Side-chain edits in a minibinder modelled against a PAAR domain-containing protein

Target, a PAAR domain-containing protein from unclassified Massilia: MPDRFYMTLGATTTAGGEVTSASSLTAIDGAAIALEGDTVSCPRCLSDGVIAPDGPRLDVAHEGRQYALDGDLCLCKCNPPPRLVAVQTRSGQRVEA

Starting design, an 80-residue minibinder: QLFEVDIPDTGLRARLIELEDGKYEIQILDKKTGNEVSFMNLEEDELVDIDEIKEQLEKENRLEIRDKNGNSLTMVFEKQ

A model of the two together, with the target as the first chain:
């Protein structure tokens, strides 16, 4: 079963961007887990993006917002959107493809 | 399985298990379905006091674990 790891504050994108907000109440090694709609910088297109869920996930949310996972999209001006890259492998969801 | 407890007012249960090779994992389960909704792996040096971890989950709706270097894993479980 594939593991999808949680995205945390300060983690990167495939375009060299960085997660700049993380609105959940959970932290891993001092970095809070980001949610759908949290912000991401993008040096490639020089715009700020927002996290959008993409791919399989378990049905859990914080105040109606899904937890951001490795491989989710950064919806900035880039086309195609960059993908988020988790920096930790301690915690996540065991998703079925 | 070392323990399994309800996390009060959250609709969640927490289960601590020992994986192969002396590694530990905390699983968060949806109480109604029994399905896992999250996992976290613990390092051996982070599991200092099983009874304390259990008490944090079942009485304080939280988990705080520190390793030998002072790094921490924290979770707060949102009441429903």

The binder meets the site mainly through strands 4 and 6. Strand 4 runs along target R90 to R94, and strand 6 along target L25 to D29, both forming backbone hydrogen bonds. Acidic binder residues face target R90 and R94, while the binder's tail reaches target H62 and E63. Structures and outcomes alike are computed, not measured, with changes in binding read from how a model scores each interface. Each trial edits the running best, initially the starting design, and its edits are dropped unless the variant takes over.

Trial 1 makes E25Q and E78R. Binder E25, in strand 3, forms a salt bridge with target R94, and loop residue E78 hydrogen-bonds to target H62 near the like-charged E63. The variant is far inferior by the score. It has no reliable pose, so new contacts are unknown. Losing the salt bridge may outweigh any attraction between the new arginine and target E63.

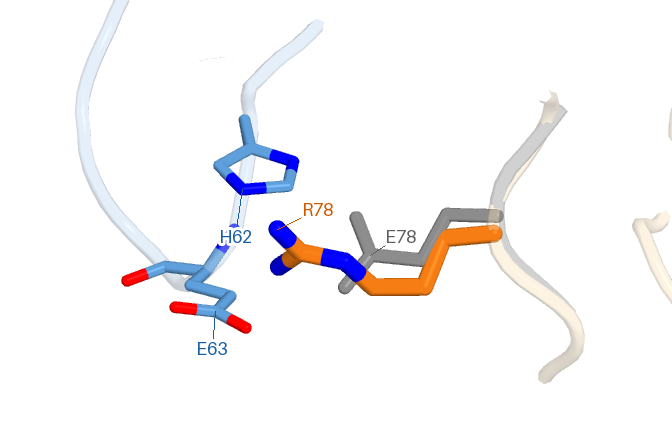
E78R beside target H62 and E63, overlaid on the earlier pose, with the old side chain gray, the new orange and target residues blue. Each close-up shows one of several predicted models, with close polar atoms joined by dashes; the text goes by what most predictions agree on, which may be fewer bonds.

Trial 2 combines E25D, at the salt bridge to target R94, with M40K, whose methionine rests against target S91 from strand 4. The pair is predicted to impair binding severely. No dependable pose emerges. Aspartate keeps the charge but may fall short, and lysine may be repelled by the target's nearby arginines.

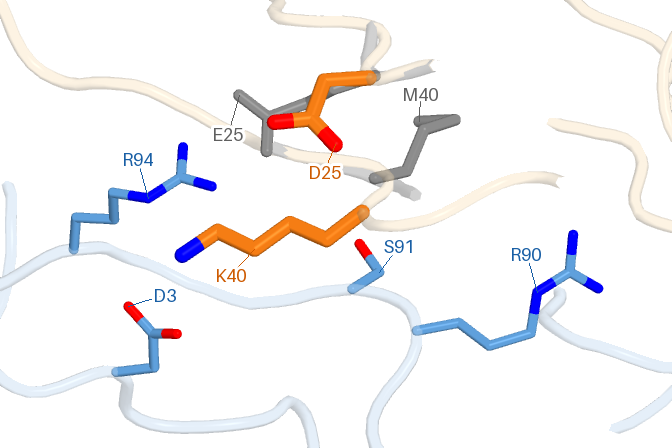
M40K and E25D overlaid on the earlier pose, with target D3, R90, S91 and R94.

Trial 3 introduces E46P, L73R and V76T. Loop residue E46 pairs with target R90 close to target D29, while L73 and V76 in strand 6 contact target I28 and L25, respectively. This variant comes out far behind in the prediction, and the model cannot place it confidently. Removing a salt bridge while making nonpolar contacts polar offers several possible causes.

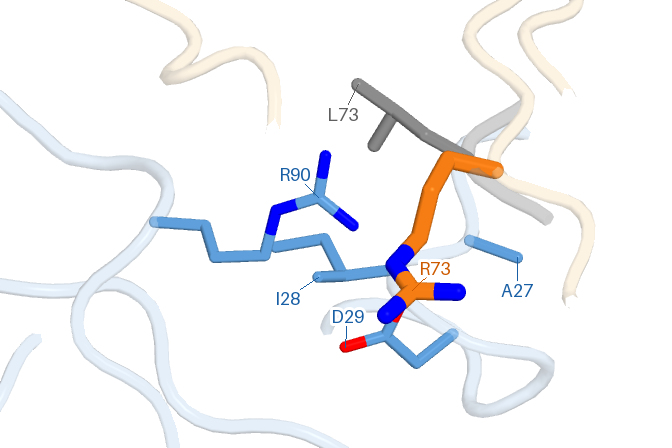
L73R overlaid on the earlier pose, with target A27, I28, D29 and R90.

Trial 4 tests E36Q, in a loop that forms a salt bridge with target R94, and V76H, which replaces the valine against target L25. The edits are expected to reduce affinity. Q36 only grazes target L58 and R94, and H76 makes a backbone hydrogen bond with target A27. Binder T74 replaces S72 as the backbone partner of target D29, suggesting that strand 6 slips into a less favorable alignment.

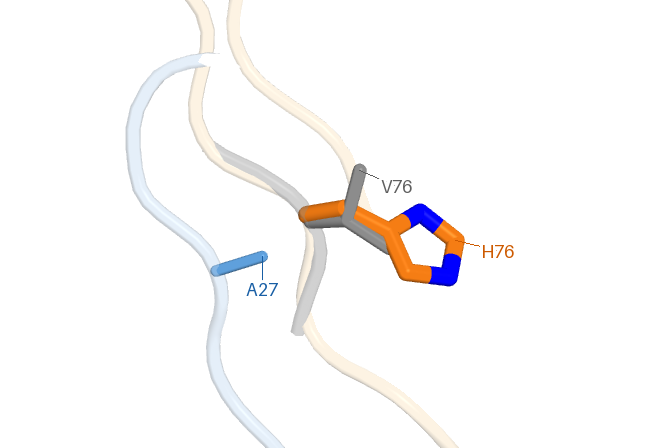
V76H and target A27, with the old binder overlaid on the new pose.

In trial 5, E36L and E46N replace glutamates paired with target R94 and R90, respectively. The result is inferior by the score. L36 lies against target R94 and N46 hydrogen-bonds to target R90. Both arginines keep their partners, but neutral contacts probably do not repay the lost charge attraction.

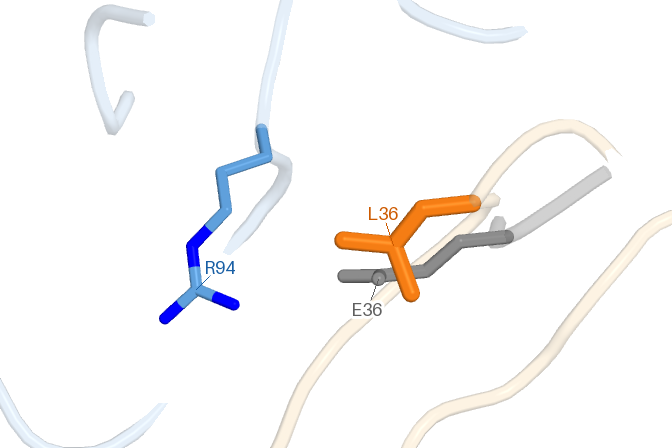
E36L beside target R94.

Trial 6 applies E25K and E46D to glutamates that likewise pair with target R94 and R90. The prediction puts this variant behind. D46 keeps its salt bridge, whereas K25 brings a positive charge near target R94, which also loses its contacts with binder E36 and F39. The charge reversal is the likelier cause.

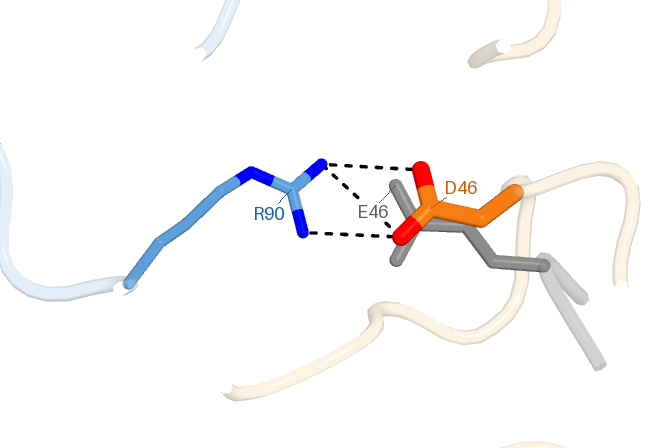
E46D beside target R90.

Trial 7 makes E46M, at the salt bridge to target R90, and L73F, at the contact with target I28. Predicted binding is essentially unchanged, and the running best stays. Both new side chains lean on target R90, and binder T74 takes over backbone pairing with target D29. Nonpolar contact along the arginine may offset the lost salt bridge.

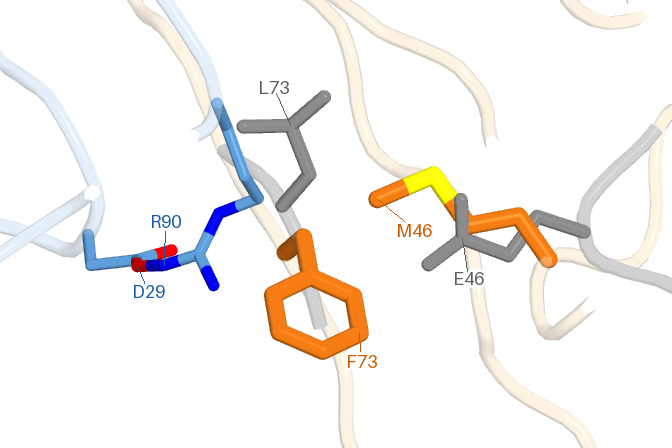
L73F and E46M near target D29 and R90, with the old binder overlaid on the new pose.

Trial 8 combines Q27E, S72R and V76W. Binder Q27 in strand 3 skims target R94, S72 pairs through its backbone with target D29, and V76 meets target L25. A large reduction in affinity is expected, and the pose is uncertain. The new charges look complementary to the target, but arginine and tryptophan may be too bulky for the paired strand.

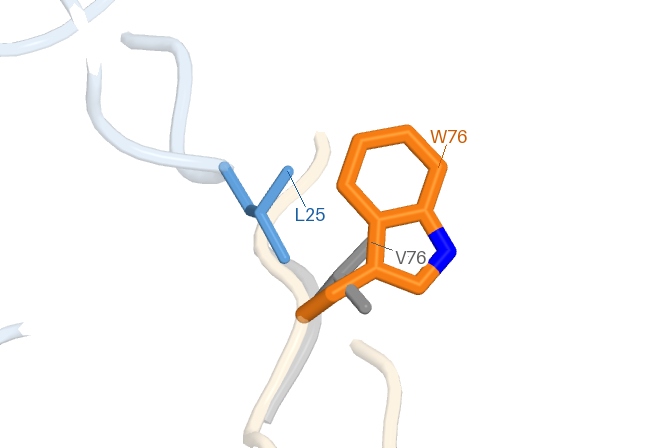
V76W overlaid on the earlier pose, beside target L25.

Trial 9 introduces E43D, in a loop that lightly brushes target R90, and L73I, at the contact with target I28. The variant is superior by the score and becomes the running best. D43 remains marginal, while I73 settles against target R90. Binder V76 gains a hydrogen bond involving backbone with target T26, and Q80 reaches target V60 and the backbone of A61. Isoleucine favors strands and may seat strand 6 better, although neither edit is isolated.

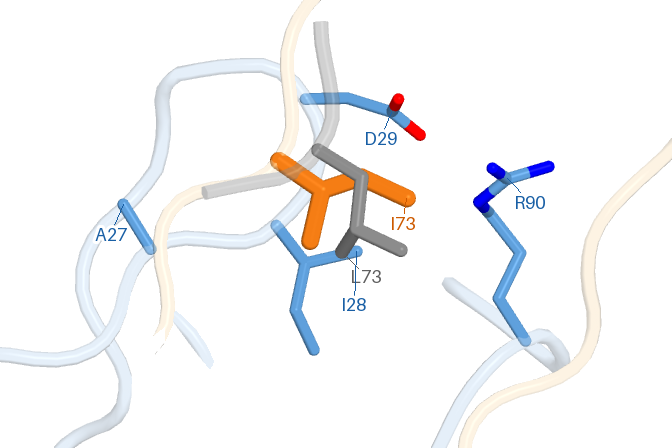
L73I among target A27, I28, D29 and R90.

Trial 10 tests Q27L, at the fringe of target R94, and S72G, where the serine's backbone now pairs with target D29 and G30. These edits are predicted to impair binding. L27 stays peripheral and G72 still bonds to target D29, but the recently gained contacts of binder V76 and Q80 disappear. Glycine's flexibility may loosen the strand.

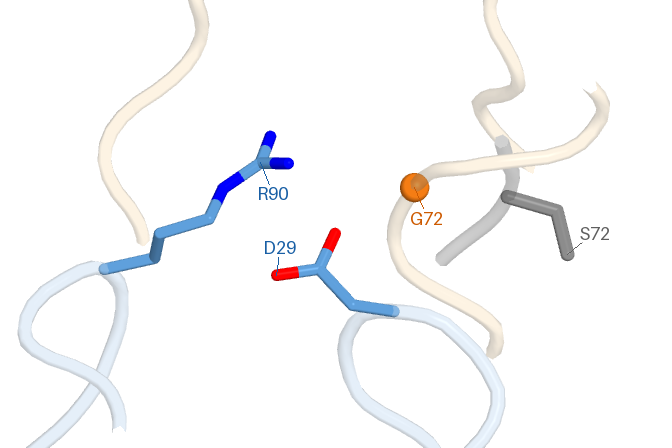
S72G with target D29 and R90.

Trial 11 edits the tail with E78H and Q80F. Binder E78 contacts target H62 and the backbone of E63, while Q80 contacts target V60 and the backbone of A61. The variant falls far behind in the prediction. H78 scarcely reaches target E63, and F80 finds no stable partner. The rings apparently cannot reproduce the hydrogen bonds that hold the tail.

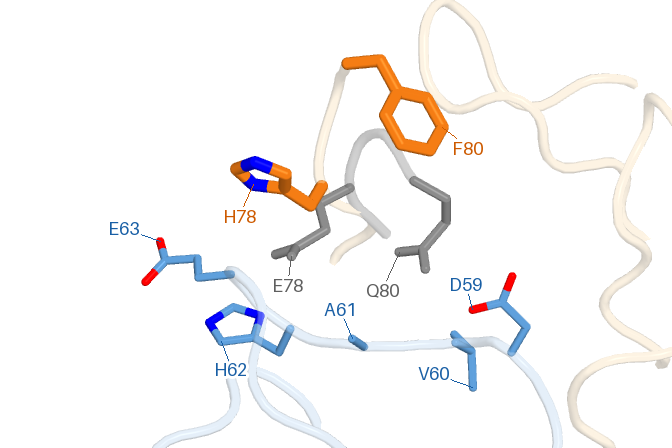
E78H and Q80F beside target D59 through E63.

Trial 12 pairs E25N, at the salt bridge to target R94, with M40L, whose methionine now touches target R90 and S91. By the score, it is far inferior. N25 makes no lasting contact, L40 retains only target R90, and binder Q80 disengages. The lost salt bridge is a plausible cause, though leucine may also fit poorly.

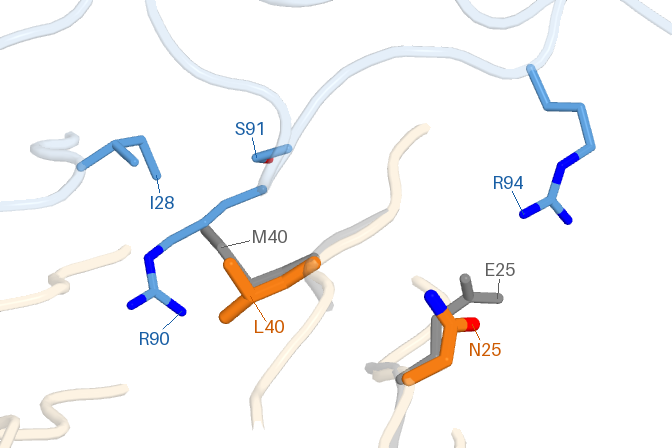
M40L and E25N with target I28, R90, S91 and R94.

Trial 13 makes E25R and F39S. Binder E25 pairs with target R94, while F39 in strand 4 covers target D3, F5 and S91 through R94, with backbone bonds to S91 and G92. The prediction is about level, so the running best stays. However, the binder adopts a different pose, with S39 bonded to target A61 and R25 lacking a steady partner. The tie therefore says little about whether the original pose tolerates these edits.

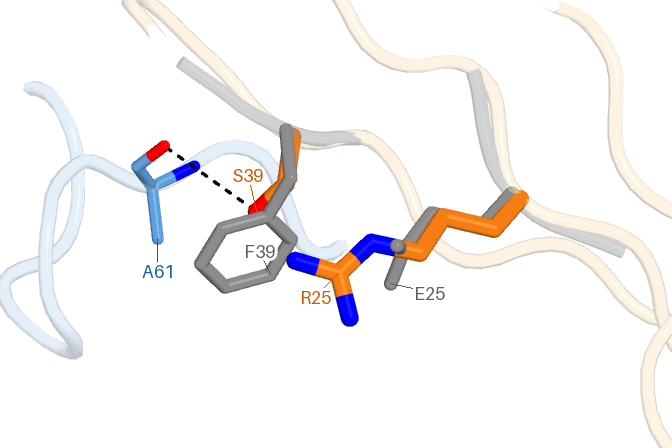
F39S and E25R with target A61, the old binder overlaid on the new pose.

Trial 14 introduces M40T, I73N and E78T. Binder M40 touches target R90 and S91, I73 touches target R90, and E78 contacts target H62 and the backbone of E63. Together they are expected to enhance affinity, and all are carried forward. T40 hydrogen-bonds to target S91, N73 to the backbone of target D29, and T78 to that of target E63. Short polar side chains may suit these partners, and T78 removes a negative charge near target E63, but the contributions cannot be separated.

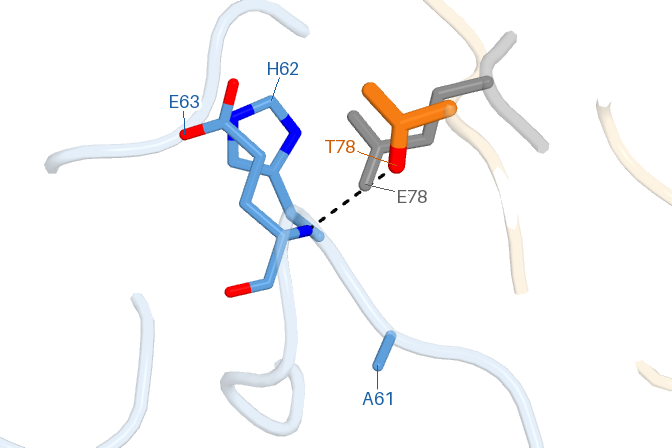
E78T beside target A61, H62 and E63.

Trial 15 combines E18K, at a strand 2 position without stable target contact, and N73I, which replaces the asparagine bonded to the backbone of target D29. The variant comes out ahead in the prediction and becomes the running best. K18 also lacks a steady partner, while I73 nestles against target I28 and R90, and binder D43 now rests on that arginine. Nonpolar contact at 73 probably explains the gain, suggesting that the preceding trial advanced despite its asparagine, though an indirect effect of K18 remains possible.

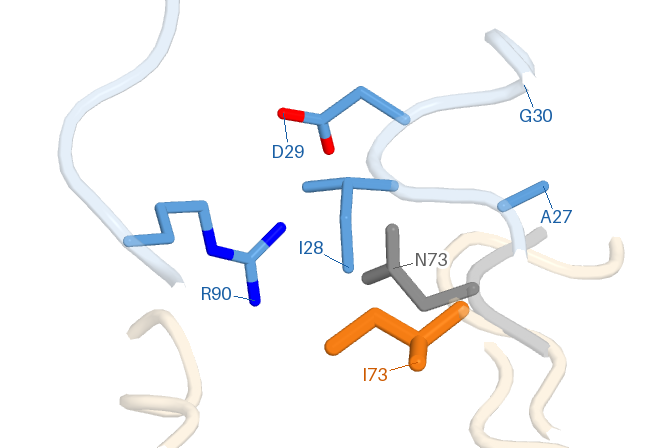
N73I among target A27 through G30 and R90.

Trial 16 tests E25K, opposite target R94, with F39M, whose ring spans target F5 and S91 through R94. Predicted binding is greatly impaired, and no pose is trustworthy. Lysine probably repels the arginine, and a flexible methionine may cover this patch less well than a flat ring.

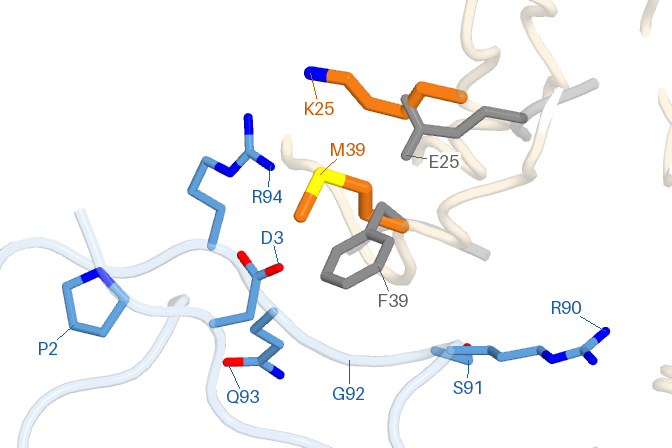
F39M and E25K with target P2, D3 and R90 through R94.

Trial 17 makes D43Q and I73Q. Binder D43 now forms a salt bridge with target R90 near target D29, and I73 contacts target I28 and R90. The edits are expected to reduce affinity sharply. Q43 hardly meets the arginine, Q73 retains only target I28, and binder N41 loses a hydrogen bond to target R90. Weakening several contacts around that arginine at once is the likely cost.

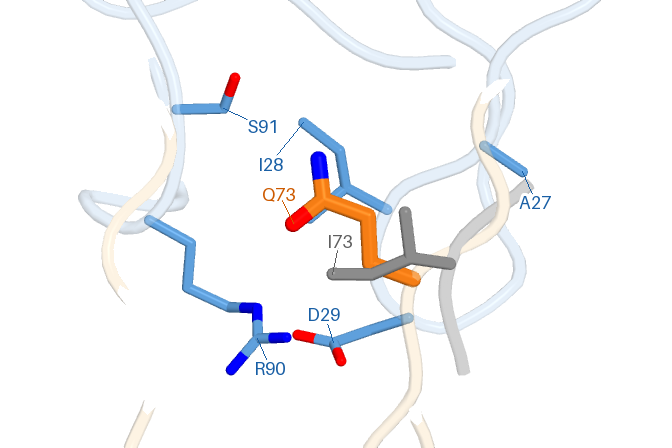
I73Q with target A27, I28, D29, R90 and S91.

Trial 18 applies I73V, between target I28 and R90, and Q80E, at the contact with target V60 and A61. The score is about the same, and neither edit is kept. V73 touches only target I28 and E80 has no stable contact, while binder V76 gains backbone pairing with target L25. That pairing may compensate, or the lost contacts may matter little.

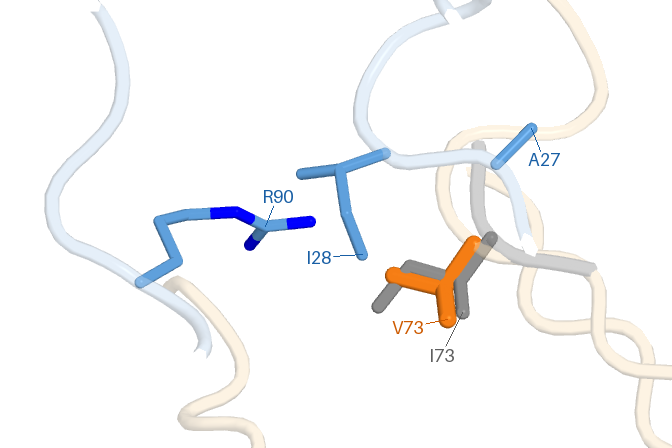
I73V with target A27, I28 and R90.

Trial 19 introduces D43W, at the salt bridge to target R90, and M75D, where strand 6 lies against target T26. The variant is far inferior by the score. W43 makes only glancing contact with the arginine, D75 remains against target T26, and binder T78 loses its bond to target E63. Both the lost salt bridge and a charge replacing a nonpolar contact could contribute.

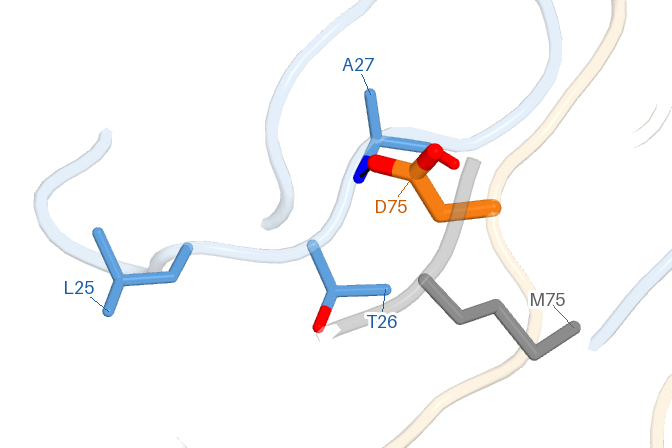
M75D beside target L25, T26 and A27, with the old binder overlaid on the new pose.

The overall best is the trial 15 design, carrying E18K, M40T, E43D, L73I and E78T. It is far superior to the start by the score, and its interface is predicted with confidence.

Final design: QLFEVDIPDTGLRARLIKLEDGKYEIQILDKKTGNEVSFTNLDEDELVDIDEIKEQLEKENRLEIRDKNGNSITMVFTKQ

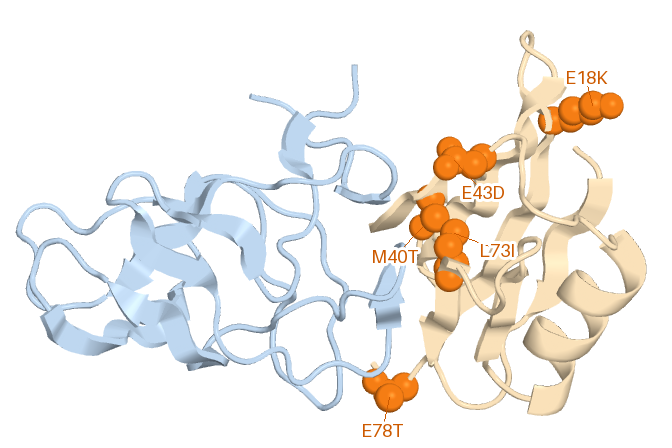
The final complex, with the target pale blue, the binder pale orange and side chains that differ from the start as orange spheres.

The predictions favor a binder that pairs its strands with both target segments and gives the target's arginines acidic partners, though every trial changes several residues, so individual preferences are inferred. Target R94 is best served by binder E25 and E36, beside an aromatic F39 covering target F5 and S91 through R94. Target R90 suits D43 together with a branched nonpolar residue at 73, isoleucine or perhaps valine, that also meets target I28. Binder E46 adds a salt bridge but appears more replaceable. Small hydroxyl-bearing T40 and T78 fit target S91 and the backbone of E63, while nonpolar M75 and compact V76 suit target T26 and L25.

The predictions argue against positive charge facing target R94 in this pose, neutral replacements for binder E25, E36 or D43, glycine at 72, charged residues at 73 or 75, and bulky rings at 76 or in the tail.